Biochemist: The target is a gamma-glutamylcyclotransferase family protein from flowering plants (Mesangiospermae): MAIAEGPTKTDSRLIFTYGTLKRGFPNHFLMENLIGAGDVVFVGEYTTVETFPLVCGPYGIPYLINIPGSGNRVRGELYKVKGSGLGPLDDLEGIERGHYERLPLTVAGDDGETVAAEAYFGHRSFGEGMWKRCGESGFEEFTIEMGEKYERKEDRPPNNDFLQNIRDFISNGN

The starting design is an 80-residue minibinder: VADLEEEYEVLRAFRGSRENTVWLRVRRRGADPDDDDAVAYARAEGPPDSEDRTLTLFNYRQGPREYRASSVLREIRALR

Folding the sequences together gives this model.
Amino acid sequence: MAIAEGPTKTDSRLIFTYGTLKRGFPNHFLMENLIGAGDVVFVGEYTTVETFPLVCGPYGIPYLINIPGSGNRVRGELYKVKGSGLGPLDDLEGIERGHYERLPLTVAGDDGETVAAEAYFGHRSFGEGMWKRCGESGFEEFTIEMGEKYERKEDRPPNNDFLQNIRDFISNGN
Amino acid sequence: VADLEEEYEVLRAFRGSRENTVWLRVRRRGADPDDDDAVAYARAEGPPDSEDRTLTLFNYRQGPREYRASSVLREIRALR
């Protein structure tokens, strides 16, 4: 796939998405709004160069975990995001609340060309515990079928603390 | 606490993924229309009927800043 040639500024970032922000998935509407505004450009389908755990936590929420060398190479989508577009994305991912962290990784296109990007990894405070809870067995891709099991925030019990939900999930795995 | 529309022009509004959130794409008044650095996003949070909603403007380079929502209530209400 050819590299997108949209407008470039010093603030643009490459963001690798692997979960509900992908096309056809529950939160993609945010990307559509940012794309329509000209703040995001879809680049293509990419795969992580290193392996990482990809698992589903409570409510079917997908987590990429920053344990390079474990799990699988993960398939996803790459977007070029102007600095202005990072606000809504970071907010969705709960950066200030300790849900995910936006961290660097290297991804490869179908032609084998590698690029430096960033992805939203599950926060370090729970990542290793979640990996173990899931039997240290991860996915290569967050599939459409998995996305159908995802529960949006408005469909969850009100007033739930996501960190407590994660802790309960981890402890209930024995 | 300033009103957002004193400093920014609202370009676009859409519903957020979190309950009771609305995103406003804004541009700093007086900026060149082609200046991408003048564009930012503000998040409006709170019950739809509240005049006390606050806006958080996300500026990639300067960090978040709060504004009053009263100047943009019409745009927010149109999304309900």

Where do they meet?

Structural biologist: The binder's strands and loops cover a largely helical site. Binder F14, W23 and Y41 lie over a patch that includes target L30, L34 and P88, while arginines pair with target D11, D39 and D91. All structures and binding effects here are inferred by computation, not observed.

Biochemist: Each step changes the parent, the best binder so far. What does S17V do?

Structural biologist: Loop residue S17 rests against target F29. The calculation strongly favors valine, which is carried forward. It reaches target N27, L30 and L92 as well, probably burying a greasy patch that the small, polar serine leaves open.

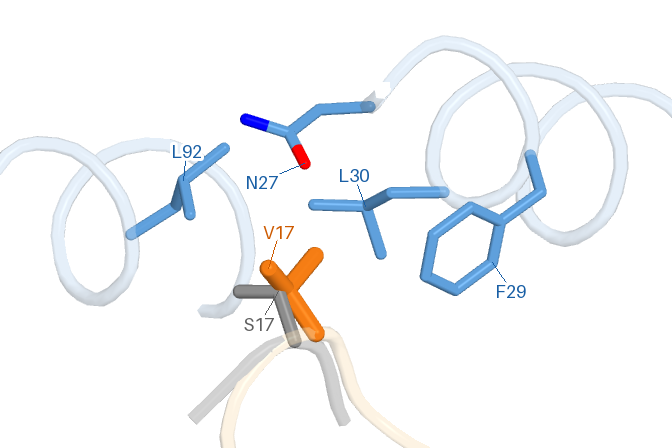
S17V, with the old side chain gray, the new one orange, and target N27, F29, L30 and L92 blue. Throughout, dashed lines are the polar contacts of just the one model drawn; the text follows the consensus of the predictions, so the two can differ.

Biochemist: And Y60P?

Structural biologist: This loop tyrosine lies against target D11 and G83. Proline is expected to hurt, so the parent stays. It only grazes target G83 and S84, and binder D36 loses its packing against target K82, suggesting a looser fit along this edge.

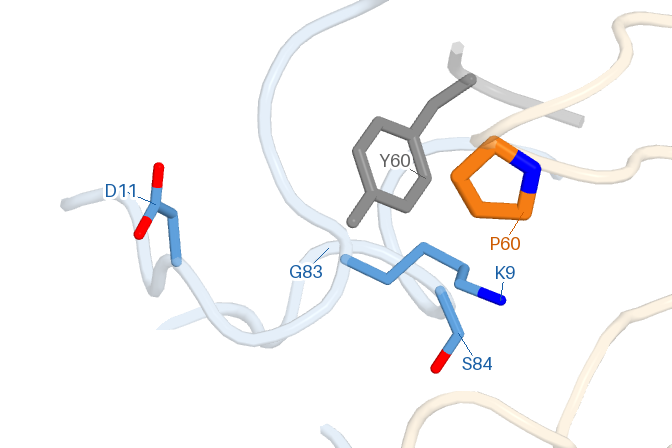
Y60P near target D11, G83 and S84.

Biochemist: What about R12E+R18Y+D36M?

Structural biologist: R12, on strand 1, hydrogen-bonds to the backbone of target G36 and touches A37; binder loop residues R18 and D36 form salt bridges with target D91 and K82. The set is strongly disfavored. Glutamate keeps only target A37, tyrosine meets L92 and K153, and methionine meets K9 through D11. These contacts apparently cannot replace the lost polar pairs, though no single change can be blamed.

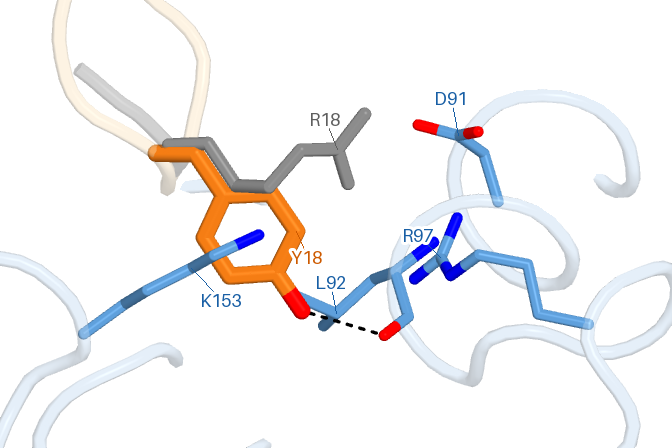
R18Y among target D91, L92, R97 and K153.

Biochemist: How does T54V+F58Y+S70R fare?

Structural biologist: Only F58, on strand 4, has steady target contacts, with G87 and D91. The calculation disfavors the trio. Tyrosine keeps both and adds a hydrogen bond to D91, so the contacts don't explain the result.

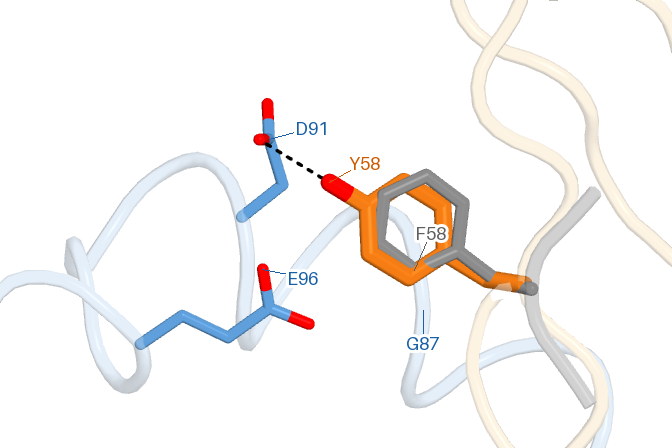
F58Y beside target G87, D91 and E96.

Biochemist: What happens with F14L?

Structural biologist: F14, on strand 1, covers target L30 and N33. Leucine is expected to hurt badly. It retains only N33, and binder V17 and F58 lose touch with target N27 and D91, respectively, although binder R25 gains a hydrogen bond. The ring's reach seems to matter beyond simple hydrophobicity.

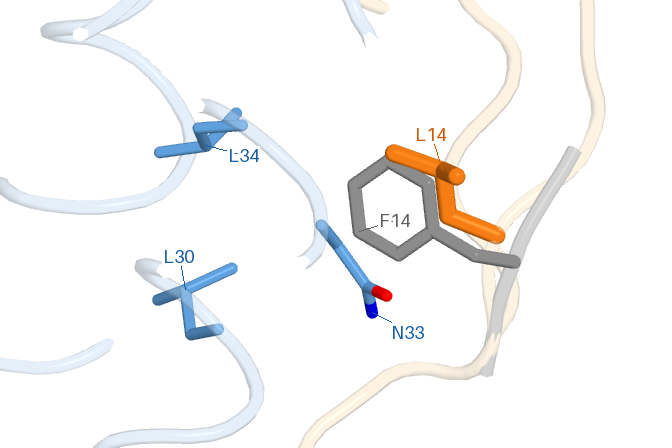
F14L with target L30, N33 and L34.

Biochemist: And E19R+Y60P+P64R?

Structural biologist: Loop residue E19 brushes target E154, the tyrosine meets target D11 and G83, and binder P64, on strand 5, has no steady partner. This combination is favored and becomes the parent. R19 contacts target E154 and makes a backbone hydrogen bond, P60 sits against target G83, and R64 forms a salt bridge with target E96. Since Y60P alone is disfavored, one or both arginines probably supply the gain.

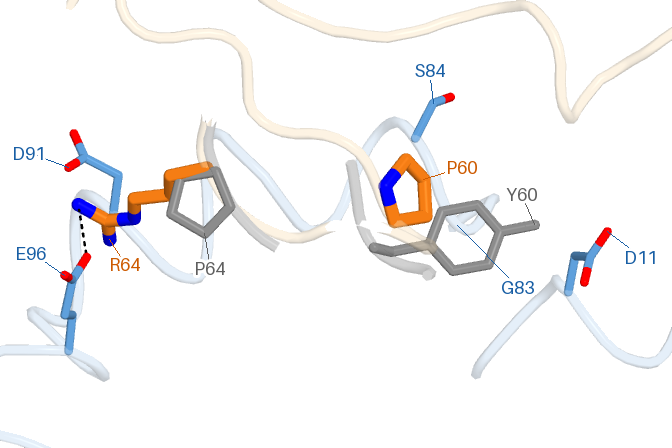
Y60P+P64R with target D11, G83, S84, D91 and E96.

Biochemist: What of V17G+R25K+D37N?

Structural biologist: V17 covers the patch around target F29. R25, on strand 2, touches target A37 and pairs with D39, while binder loop residue D37 sits near the like charge of target D11. The calculation strongly disfavors this step. Lysine preserves the salt bridge and asparagine removes the repulsion, but glycine hardly reaches F29. Lost valine packing is the likeliest cause, though it isn't isolated.

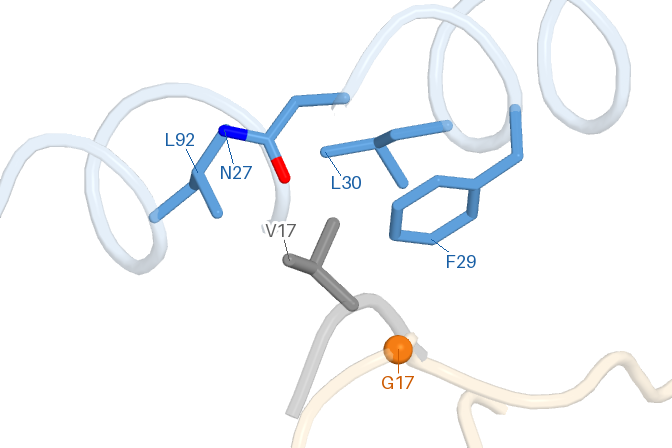
V17G facing target N27, F29, L30 and L92.

Biochemist: How about R12Y+R43N+F58Y?

Structural biologist: R12 bonds to the target's G36 backbone, R43 on strand 3 pairs with target D91, and F58 lies on target G87 and D91. Together the changes are expected to hurt greatly. Y12 merely skims target N33, and N43 scarcely reaches target D91. The hydrogen bond from binder Y58 to that aspartate may be poor compensation for losing both arginines.

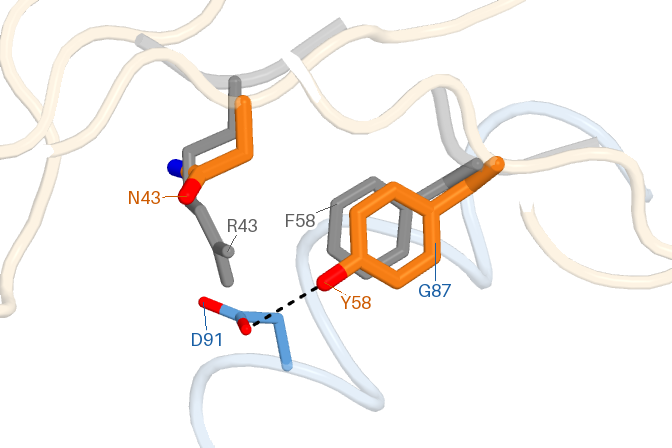
F58Y+R43N near target G87 and D91.

Biochemist: And F58I?

Structural biologist: The ring again starts against target G87 and D91. Isoleucine is disfavored. It touches the same residues, so the contacts offer no explanation; perhaps a flat ring fits this helix surface better than a branched chain.

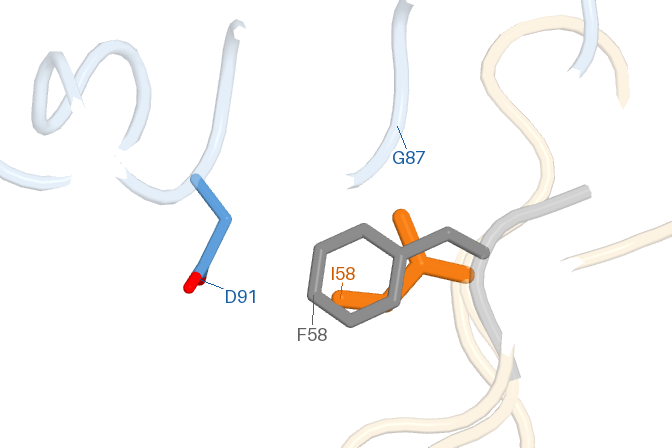
F58I beside target G87 and D91.

Biochemist: What does R15P do?

Structural biologist: R15, on strand 1, has only glancing contact with target F29 and N33. The change is expected to hurt. Proline still grazes F29, but binder V39 and P60 lose their packing on target S84 and G83. Lacking an amide hydrogen, proline may distort the strand and shift the sheet.

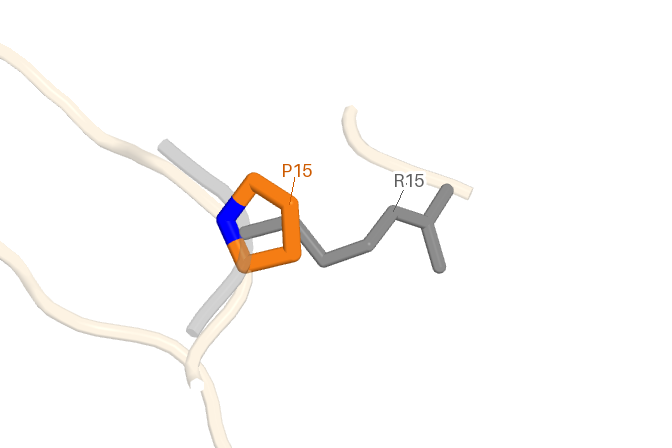
R15P, with no target residue close enough to be drawn.

Biochemist: What about R12Y+R25N+Y41V?

Structural biologist: The arginines engage target G36, A37 and D39. Binder Y41, on strand 3, nestles among target L34, S84 and P88 and hydrogen-bonds to D39. This set is heavily disfavored. The variant cannot be placed reliably, so its contacts are unknown; removing both partners of target D39 is one plausible cause.

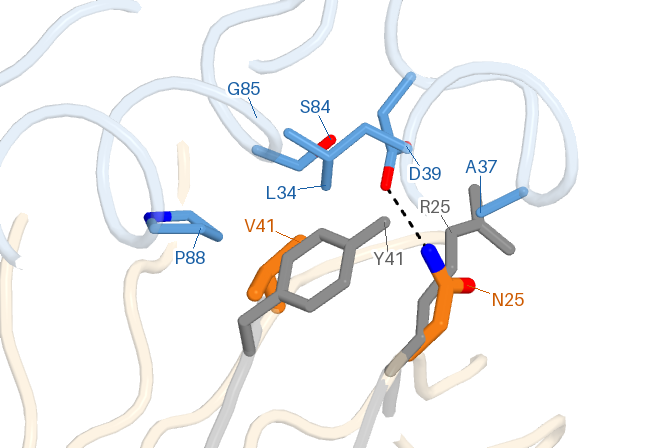
Y41V+R25N with target L34, A37, D39, S84 and P88.

Biochemist: And R61K?

Structural biologist: Loop residue R61 pairs with target D11 in the starting design but has no steady contact in the parent. The calculation is essentially indifferent, and arginine stays. Lysine just brushes D11, consistent with a charge-preserving swap at the periphery.

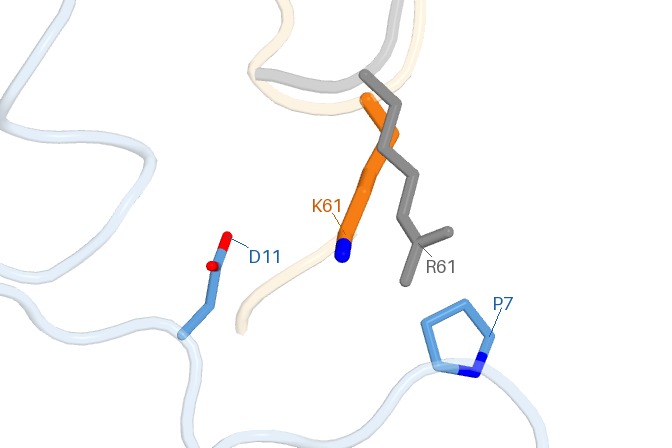
R61K near target P7 and D11.

Biochemist: How does F14N+R25Y+R43E come out?

Structural biologist: F14 covers target L30 and N33, and the arginines pair with target D39 and D91. The calculation strongly disfavors the combination. No dependable pose emerges. Losing the ring and both salt bridges could contribute, as could placing an acid near target D91.

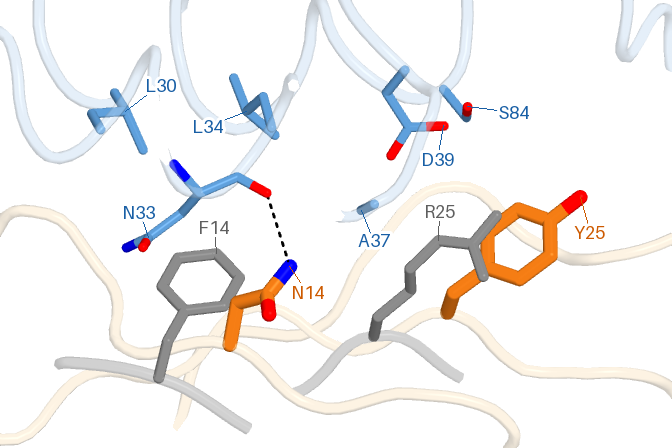
F14N+R25Y with target L30, N33, A37 and D39.

Biochemist: What happens with V17N?

Structural biologist: Valine touches target N27, F29, L30 and L92. Asparagine is expected to hurt. It keeps only F29 and L92, and its polar amide probably suits this mostly hydrophobic patch less well.

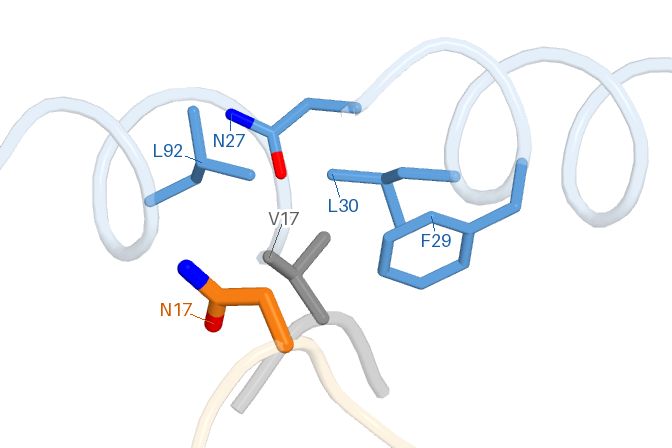
V17N facing target N27, F29, L30 and L92.

Biochemist: And F14S+V17I+R25N?

Structural biologist: Binder F14 and V17 share the surface around target L30, and binder R25 pairs with target D39. This step is strongly disfavored. The variant's placement is uncertain. Losing the ring and the charge could account for the result, so isoleucine itself cannot be judged.

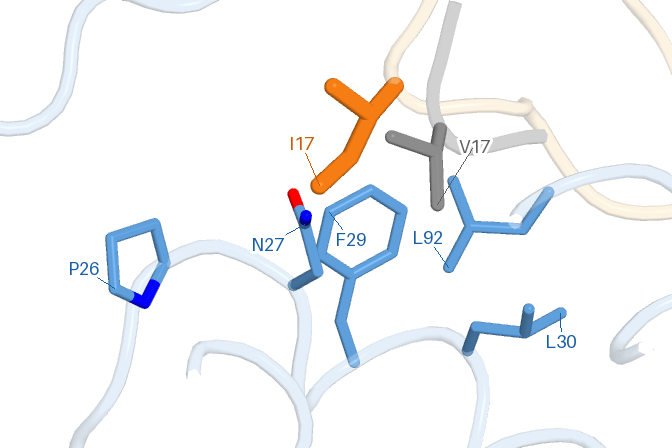
V17I, laid onto the parent's pose, with target P26, N27, F29, L30 and L92.

Biochemist: What does R18Y do alone?

Structural biologist: R18 pairs with target D91, touches K153 and lies near the like charge of R97. The calculation disfavors tyrosine. It contacts target L92 and K153 and hydrogen-bonds to the L92 backbone, while binder D37 picks up target K9. The salt bridge seems worth more than these gains, despite the nearby positive charge.

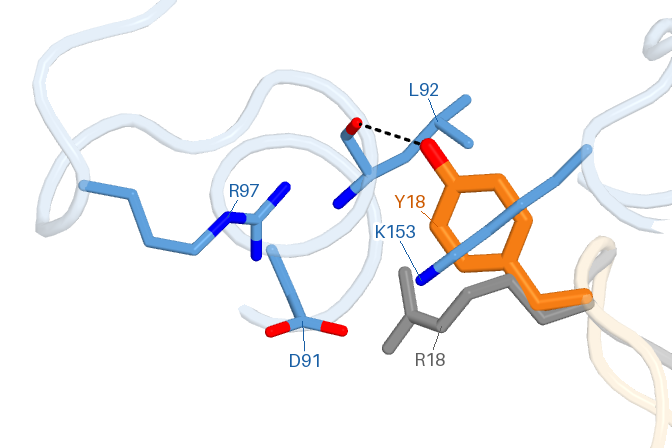
R18Y beside target D91, L92, R97 and K153.

Biochemist: Which design comes out best overall?

Structural biologist: The one carrying S17V+E19R+Y60P+P64R, which is strongly favored over the start and has a confidently predicted interface: VADLEEEYEVLRAFRGVRRNTVWLRVRRRGADPDDDDAVAYARAEGPPDSEDRTLTLFNPRQGRREYRASSVLREIRALR

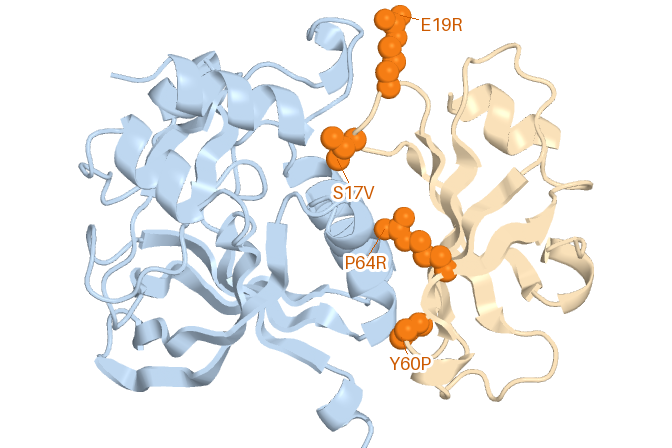
The final complex, with the target pale blue, the binder pale orange, and side chains that differ from the start as orange spheres.

Biochemist: So what does this target want from a binder?

Structural biologist: The predictions favor hydrophobic cover around target F29, L30 and L92, with valine at binder position 17 and phenylalanine at 14. They also prefer phenylalanine at 58, over target G87, and arginine at 18, paired with target D91. Single changes support each of these.

Evidence from combined changes is less direct, but favors keeping binder Y41 and R25 at target D39, binder R43 at target D91, and binder R12 at the target's G36 backbone, and adding arginines at 19 and 64 near target E154 and E96. Binder W23 lies on target P88 and D91, but its contribution is untested.

The predictions argue against a smaller side chain at 14, a tiny or polar one at 17, proline at 15 or on its own at 60, and trading away the salt bridges to the target's acidic residues.